The starting design is an antibody Fv, modelled against a largely helical face of a TusA family sulfurtransferase from Sphingomonas.

Target sequence: MSETLLDLRGMRCPWPALRVARAIREAGPDATAILAVADDPIAPREITAVATERGWAATPKITQIGPGLRLSANVR

Starting design: VH: EVQLVQSGAEVKKPGSSVKVSCKASGYTFTNYFMHWVRQAPGQGLEWIGEIDPQDDDTKYNQKFKDRATLTVDKSTSTAYMELSSLRSEDTAVYYCARETPLSFSGALDVWGQGTLVTVSS VL: DIQMTQSPSSVSASVGDRVTITCKASQSIGSDLAWYQQKPGKSPKLLIYKAGNLASGVPSRFSDSGSGTDFTLTISSLQPEDFATYFCQQTYYLPYTFGGGTKVEIK

Structure prediction before any mutation:
């Protein structure tokens, strides 16, 4: 299982969530996890919404570039 | 007014390459993903790939990844699609299309007028 | 890749008719579907995105329904400018894929 780091720092709404939506579309069902790190205070809420709408889980994660969200496709 | 204006029609021989341009106006070019889609005569639509103009990150339909190259020139707000090793089945109208951020849907809200590329043997 | 199957391939209709077009995905795509209108010699025009959202400037006679795998575009009262080809598109996973199109013709 690989993880892809998405460094979204310096971006303002809606661009972090747009990048996450694209990353999820690219990952498809292949069980890739995405680590999303953004510094716009609104971004975590929007990122979580985008992920959950597509059946992905979003959980907090400390990443190598700071606190972020781990996004993963829900498996049963 | 948001517009995407593409370069003119091209006639190419098999084995050659074509580079189609797409000049954007009326919006902040680097804020929106740009997509390329083609349509063979009398046929449906086929997605070629996308590029993020901000950092040049690209994604390709696997069918095209060895022959298609997407680039941008931020200073002129222009996207380019180059297709190499052309074959007769590459004869199509090639469109650039901008991705809307609305609802994070991935839908394509503004399209160029299309560029006919004819590959004759 | 997600296959999009569109039906019918064509429909003959008169001004004022209700027209329905169906689109079926080979796997669930949630609500990640767009509809486009294309007139001869023109580029596609976005009608509906993320199932149920009308694009700017699109008349309210256009609507869609469905989620998962089965989707329907409805034109409630066909107007002369609506004679065109319509395509569905999934935006759930890359590569983007399109339905084969439905041509709406004058009866």
């Amino acid at each position: 299982m690989s993880e892809t780091l998405l460094d979204l720092r310096g971006m303002r709404c809606p661009w972090p969530a747009l990048r996450v939506a694209r990353a999820i579309r690219e990952a498809g069902p292949d069980a890739t996890a995405i680590l999303a790190v953004a510094d716009d205070p609104i971004a975590p809420r929007e990122i979580t919404a985008v992920a959950t709408e597509r059946g992905w889980a979003a959980t907090p994660k400390i990443t190598q570039i700071g606190p972020g969200l781990r996004l993963s496709a829900n498996v049963r | 007014e948001v517009q995407l204006v593409q370069s003119g029609a091209e006639v190419k021989k098999p084995g050659s390459s074509v580079k189609v341009s797409c000049k954007a106006s009326g919006y902040t070019f680097t804020n929106y993903f740009m997509h390329w889609v083609r349509q063979a005569p009398g046929q449906g639509l086929e997605w070629i790939g996308e590029i993020d103009p901000q950092d040049d990150d690209t994604k390709y339909n696997q069918k095209f990844k060895d022959r298609a190259t997407l680039t941008v020139d931020k200073s002129t707000s222009t996207a380019y699609m180059e297709l190499s090793s052309l074959r007769s089945e590459d004869t199509a109208v090639y469109y650039c299309a901008r991705e809307t951020p609305l609802s994070f849907s991935g839908a394509l809200d503004v399209w160029g007028q299309g560029t006919l590329v004819t590959v004759s043997s | 890749d997600i296959q999009m199957t569109q039906s019918p391939s064509s429909v003959s209709a008169s001004v004022g008719d209700r027209v329905t077009i169906t689109c079926k995905a080979s796997q669930s795509i949630g609500s990640d579907l767009a509809w486009y209108q294309q007139k001869p010699g023109k580029s596609p025009k976005l009608l509906i995105y993320k199932a149920g959202n009308l694009a700017s400037g699109v008349p309210s006679r256009f609507s869609d329904s469905g989620s998962g795998t089965d989707f329907t575009l409805t034109i409630s009262s066909l107007q002369p400018e609506d004679f065109a080809t319509y395509f569905c598109q999934q935006t759930y996973y890359l590569p983007y894929t399109f339905g084969g199109g439905t041509k709406v013709e004058i009866k």

Every structure here is predicted, and every verdict on binding is computed from those structures rather than measured. Binder residues carry H: for the heavy chain or L: for the light chain, and target residues have no prefix. Numbering is sequential along each chain, not by an antibody scheme.

The heavy chain lays H:F33, H:P101 and H:F104 on a nonpolar patch formed by P14, W15, A17, L18 and V50. Its acidic H:E50, H:D52, H:D57 and H:E99 meet a row of arginines, R19, R22 and R25. The light chain covers the stretch from R25 to P29 and reaches E53 and R54. Each variant is made from, and compared with, the incumbent, meaning the best design so far.

H:N31 rests on W15, while H:E99 and L:D32 form salt bridges with R25 and R54 respectively. Are N to F at position H:31, E to F at H:99 and D to W at L:32 together expected to enhance or reduce affinity?

They are expected to reduce it greatly. The variant cannot be placed reliably, so its contacts are unknown. Replacing the acid beside R25 with a bulky ring may contribute, but no swap is isolated.

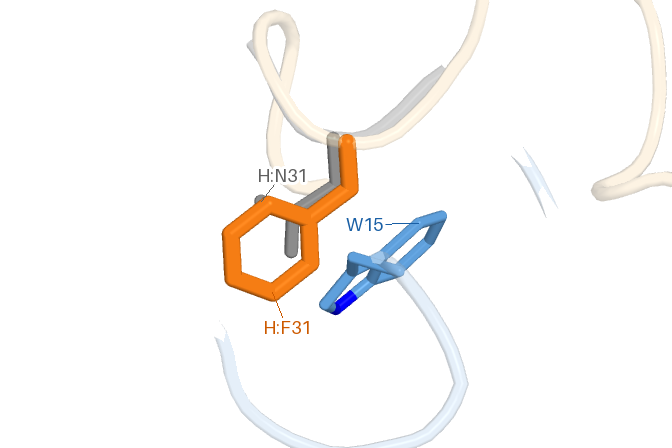
N to F at H:31 near W15, overlaid on the incumbent's pose, with the old side chain gray, the new one orange and target residues blue. Only one of the repeated predictions is pictured each time, with dashes for its possible hydrogen bonds; the discussion ignores those that don't recur across predictions.

L:L94 lies against R25 and E26, and its backbone hydrogen-bonds to that of R25. Could you say whether L to R at position L:94 is favourable for binding?

No, it is predicted to be strongly unfavourable. No dependable pose emerges. Arginine could in principle pair with E26, but it probably suffers from bringing positive charge close to R22 and R25.

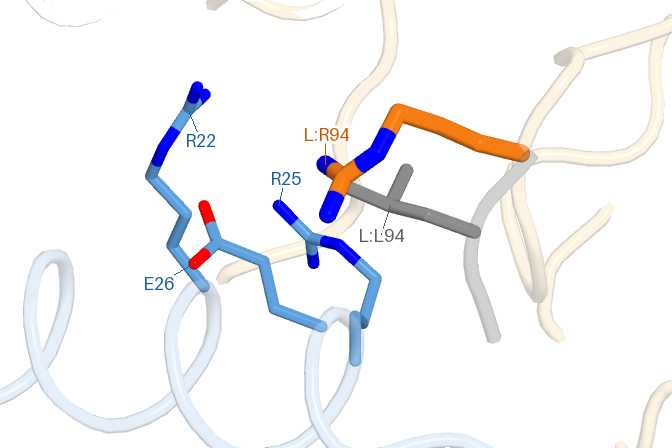
L to R at H:94's light-chain namesake, L:94, beside R22, R25 and E26.

H:S105 only grazes R25. What happens to binding with S to W at position H:105?

Predicted binding deteriorates, and the new contacts are uncertain. A residue that touches little need not have spare room around it, and tryptophan may be too large here.

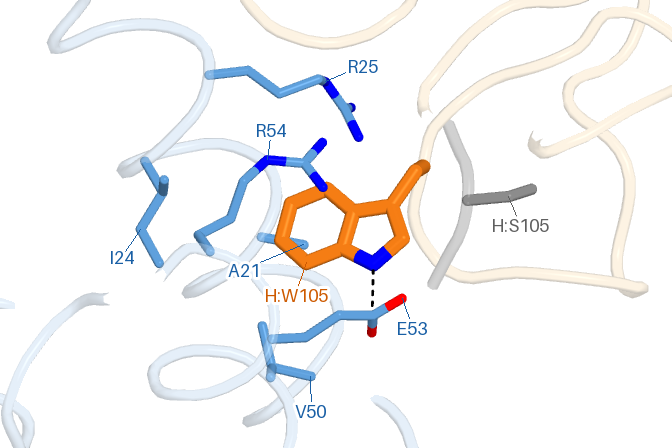
S to W at H:105, with A21, I24, R25, V50, E53 and R54.

H:N31 touches W15, H:F33 spans L18, R19 and R22, and H:S105 brushes R25. Do N to W at position H:31, F to H at H:33 and S to D at H:105 improve complementarity?

No, modelled binding worsens sharply, with no trustworthy placement. The more polar histidine may cover L18 less well than phenylalanine, though either other swap could be responsible.

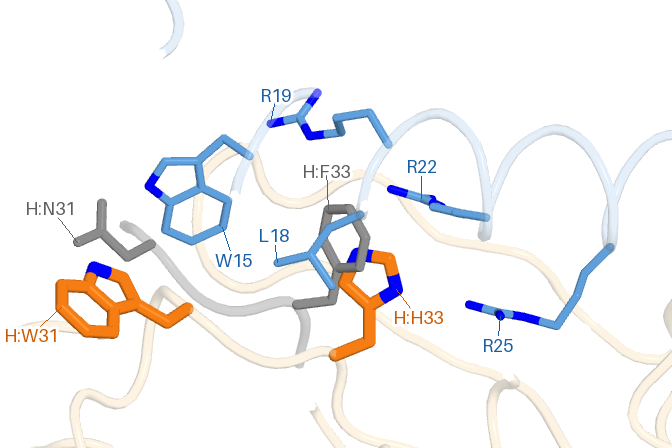
F to H at H:33 and N to W at H:31, with W15, L18, R19 and R22.

H:F104 nestles among P14, A17, L18 and V50, H:S105 skims R25, and L:D32 pairs with R54. At your best estimate, do F to L at position H:104, S to I at H:105 and D to Y at L:32 strengthen, weaken or preserve binding?

They weaken it greatly, by this prediction. The pose is unresolved. Losing the ring from the nonpolar patch is a plausible cause, but this variant cannot separate the swaps.

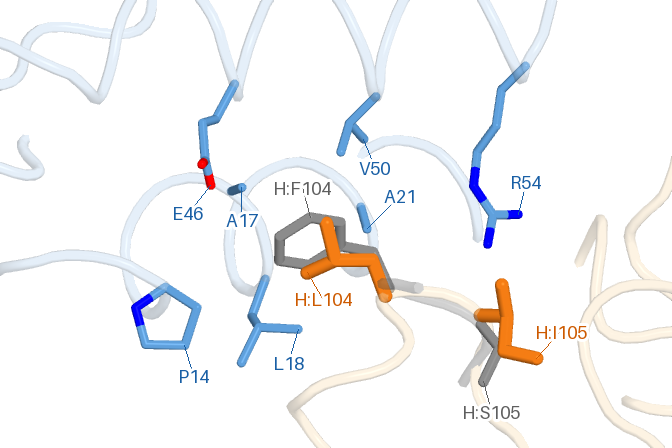
F to L at H:104 and S to I at H:105, with P14, A17, L18, V50 and R54.

H:D57 holds R22 by a salt bridge and a backbone hydrogen bond, H:F104 sits in the nonpolar patch, and L:L94 meets R25 and E26. Does a variant with D to Q at position H:57, F to V at H:104 and L to Y at L:94 outperform the incumbent?

No, it is predicted to underperform. Its contacts cannot be read with confidence. It gives up both an acid facing R22 and an aromatic ring, and either loss might matter.

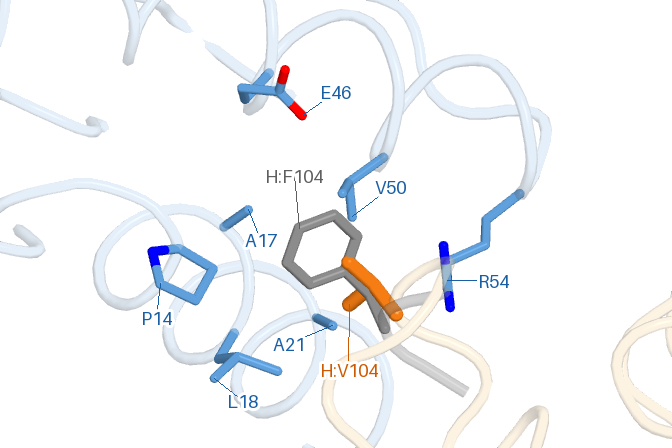
F to V at H:104, with P14, A17, L18 and V50.

H:F104 contacts P14, A17, L18 and V50. Is F to L at position H:104, on its own, expected to enhance or reduce affinity?

It is expected to reduce it greatly, and no settled pose results. Since leucine is also nonpolar, hydrophobicity alone seems insufficient. The site probably needs the reach and flat face of a ring, which also fits the loss in the valine variant.

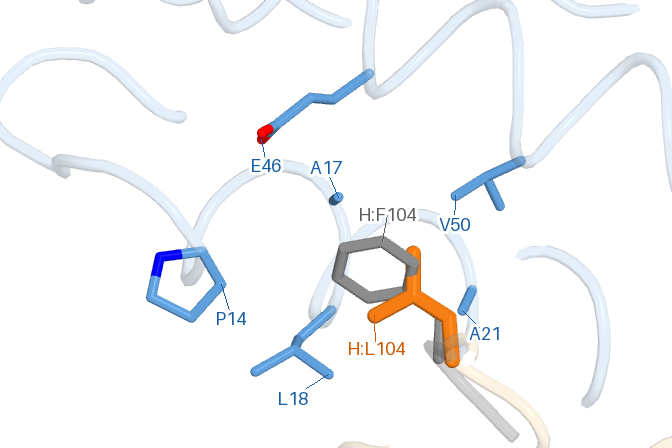
F to L at H:104, with P14, A17, L18, A21, E46 and V50.

H:N31 leans on W15, H:Q54 hydrogen-bonds to R19, and L:L94 adjoins R25 and E26. Would you call N to D at position H:31, Q to P at H:54 and L to E at L:94 a favourable combination?

No, it is computed to be unfavourable. With the pose in doubt, contacts offer no explanation. Adding acids near an arginine-rich surface is evidently no guarantee, and proline may also distort its loop.

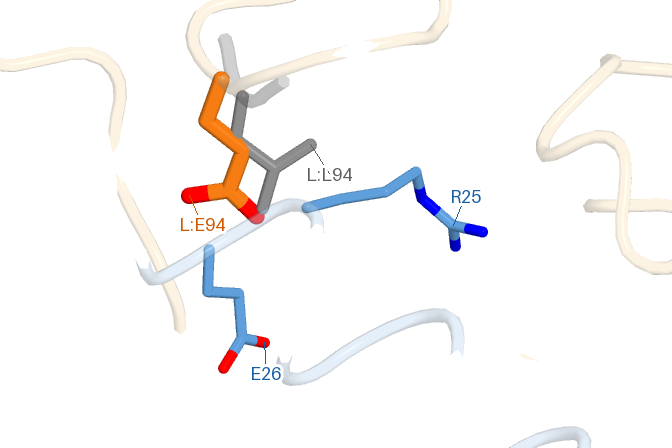
L to E at L:94, beside R25 and E26.

H:N31 meets W15, H:F33 covers L18, R19 and R22, and H:D52 forms salt bridges with R19 and R22. What happens to binding with N to W at position H:31, F to D at H:33 and D to Y at H:52?

It is predicted to deteriorate severely, leaving no reliable structure to inspect. Lost aromatic packing and lost charge pairing are both candidates, as is the bulk of tryptophan.

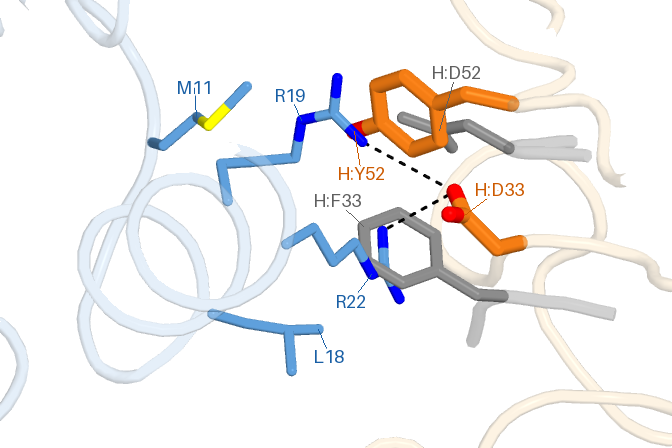
F to D at H:33 and D to Y at H:52, with M11, L18, R19 and R22.

H:T100 has no steady target contact, L:Y93 lies over R25, G28 and P29, and L:Y96 presses on R25 and hydrogen-bonds to it. Do T to R at position H:100, Y to T at L:93 and Y to N at L:96 improve complementarity?

No, predicted binding is much worse, and the placement is uncertain. The shorter side chains plausibly strip the aromatic cover from R25, although the added arginine could also hurt.

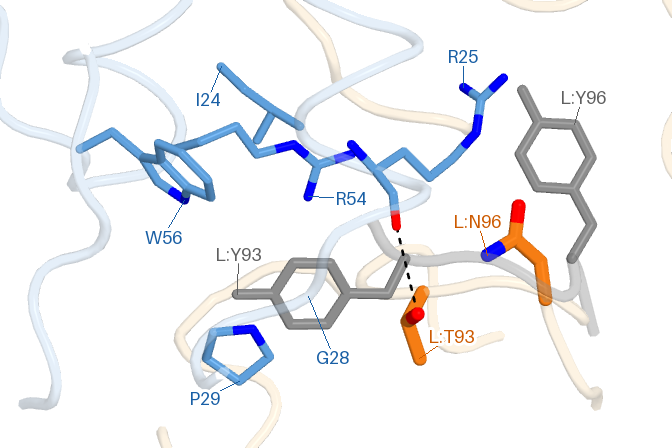
Y to T at L:93 and Y to N at L:96, with R25, G28, P29 and W56.

H:E99 makes a salt bridge with R25. What is your estimate for E to R at position H:99 alone: does it strengthen, weaken or preserve binding?

It weakens binding drastically, by the computed estimate. Although no firm pose is available, the likely reason is that attraction to R25 becomes repulsion. The starting design is still the incumbent.

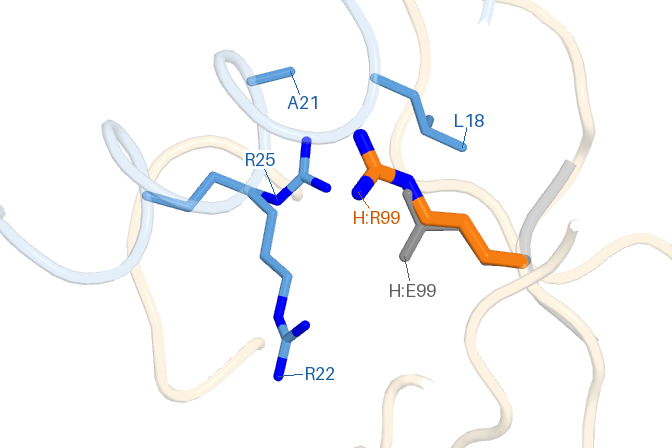
E to R at H:99, overlaid on the incumbent's pose, with L18, A21, R22 and R25.

H:Q54 hydrogen-bonds to R19, H:P101 rests on W15 and L18, and H:F104 touches P14, A17, L18 and V50. Does a variant with Q to K at position H:54, P to I at H:101 and F to Y at H:104 outperform the incumbent?

Yes, it is predicted to bind far better, and it becomes the incumbent with all three swaps carried forward. H:K54 now lies against M11, and H:I101 keeps the contacts with W15 and L18. H:Y104 retains the ring's packing while adding a hydrogen bond to E46 and a backbone hydrogen bond with R25. A hydroxyl that reaches an acid at the edge of a nonpolar patch is an appealing explanation, but the credit belongs to the set.

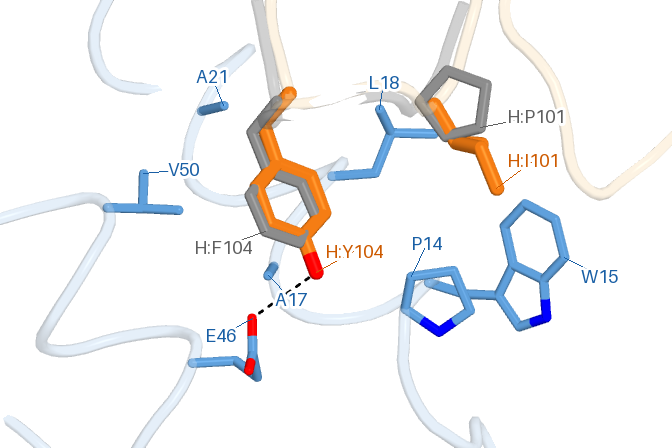
F to Y at H:104 and P to I at H:101, with P14, W15, L18, E46 and V50.

H:D57 has a salt bridge and a backbone hydrogen bond with R22, but sits near the like-charged E26. Is D to Y at position H:57 expected to enhance or reduce affinity?

It is expected to reduce it. The tyrosine lies against E26 and hydrogen-bonds to it, but the bonds to R22 disappear and H:K59 loses its packing on E26. The new contacts apparently do not repay those losses.

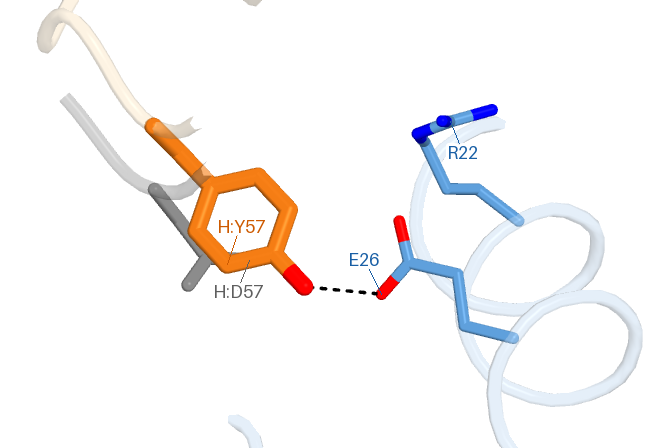
D to Y at H:57, beside R22 and E26.

In the incumbent, H:D52 forms a salt bridge with R19. Could you say whether D to N at position H:52 is favourable?

No, it is predicted to be highly unfavourable. The asparagine hardly contacts R19, and a new backbone hydrogen bond between L:T91 and R25 does not compensate. Because the two side chains are so alike in size, the charge is probably what matters.

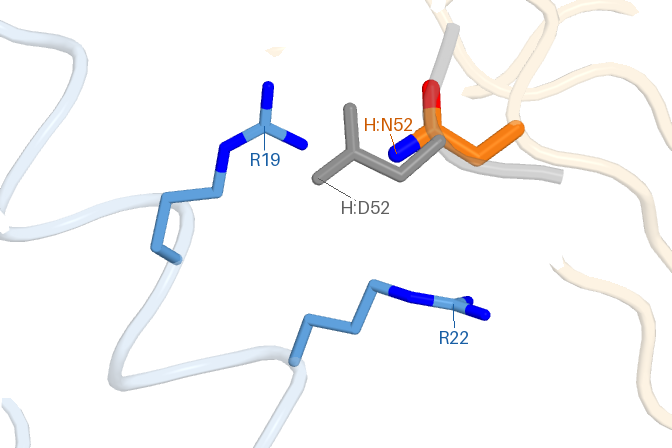
D to N at H:52, beside R19 and R22.

H:E50 pairs with R22 while lying close to the acidic E26. What happens to binding with E to W at position H:50?

Modelled binding deteriorates. Tryptophan rests against R22 without a salt bridge. Around R25, H:S105 and L:T91 gain backbone hydrogen bonds while L:Y96 loses its hydrogen bond. Covering this arginine seems a poor substitute for balancing its charge.

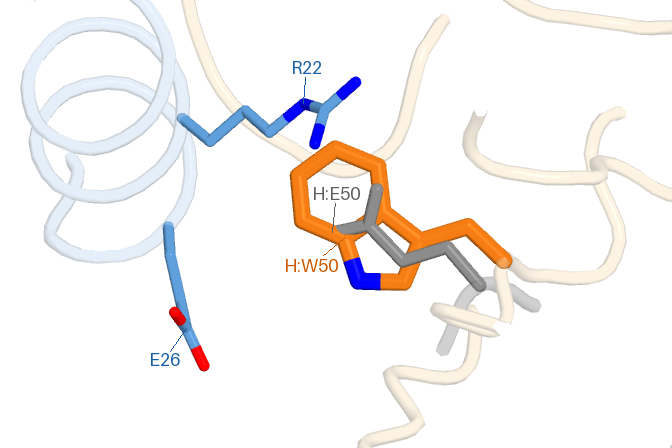
E to W at H:50, beside R22 and E26.

H:E50 and H:E99 pair with R22 and R25 respectively, and L:Y96 both flanks and hydrogen-bonds to R25. Do E to Q at position H:50, E to N at H:99 and Y to E at L:96 improve complementarity?

No, computed binding worsens greatly. H:Q50 hydrogen-bonds to E26 instead, and H:N99 and L:E96 scarcely reach R25. H:Y104 gains contact with A21 and L:Y93 a hydrogen bond to W56, but H:N31 loses its packing on W15, H:I101 its packing on L18, and H:D52 its bridge to R19. Disturbing the arginines' partners together appears to unsettle the wider interface.

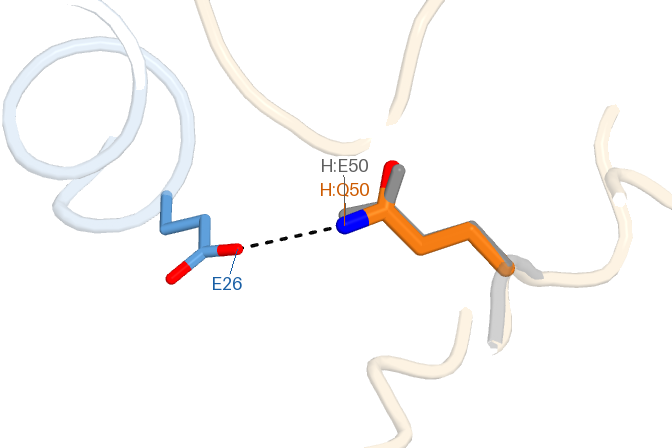
E to Q at H:50 near E26, with the incumbent overlaid on the variant's pose.

L:D32, which pairs with R54 in the starting design, only brushes it in the incumbent. Would you estimate that D to L at position L:32 strengthens, weakens or preserves binding?

It strengthens binding, by this prediction, and the swap is kept. Leucine settles against R54, and H:E50 gains a salt bridge with R25. An acid doing little is probably worth less than a nonpolar side chain lying along the arginine. The losing variants with tryptophan or tyrosine here carry other swaps too, so they do not isolate this position.

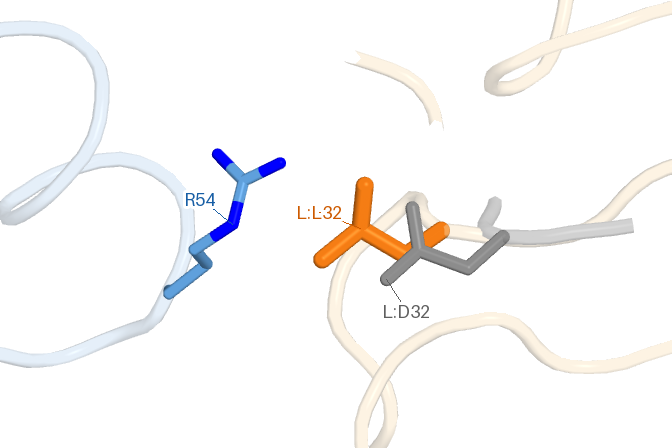
D to L at L:32, beside R54.

This last variant is the best overall and is predicted to bind far better than the start. It carries Q to K at H:54, P to I at H:101, F to Y at H:104 and D to L at L:32.

Final design: VH: EVQLVQSGAEVKKPGSSVKVSCKASGYTFTNYFMHWVRQAPGQGLEWIGEIDPKDDDTKYNQKFKDRATLTVDKSTSTAYMELSSLRSEDTAVYYCARETILSYSGALDVWGQGTLVTVSS VL: DIQMTQSPSSVSASVGDRVTITCKASQSIGSLLAWYQQKPGKSPKLLIYKAGNLASGVPSRFSDSGSGTDFTLTISSLQPEDFATYFCQQTYYLPYTFGGGTKVEIK

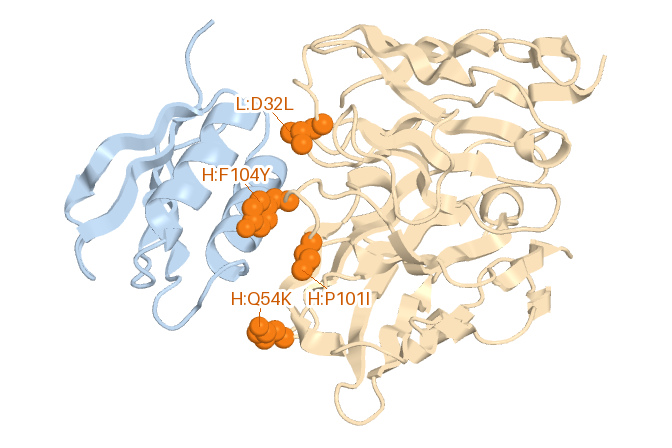
The whole final complex, with the target pale blue, the binder pale orange and side chains that differ from the start as orange spheres.

Against this target, the predictions favour acids facing the arginine row: H:D52 for R19, H:E50 and H:D57 for R22, and H:E99 with H:E50 for R25. On the nonpolar patch they favour an aromatic ring at H:104, with tyrosine reaching E46 in the best design, supported by H:F33 and H:I101. In the light chain they favour keeping L:Y93, L:L94 and L:Y96 around R25 and placing leucine at L:32 against R54. The evidence for H:33, H:54, H:101, L:93, L:96 and the tyrosine at H:104 comes only from combined swaps.

The predictions argue against neutralising or reversing those heavy-chain acids, trading them for aromatic bulk, or replacing the ring at H:104 with a smaller aliphatic side chain. They also disfavour arginine at L:94 and tryptophan at H:105.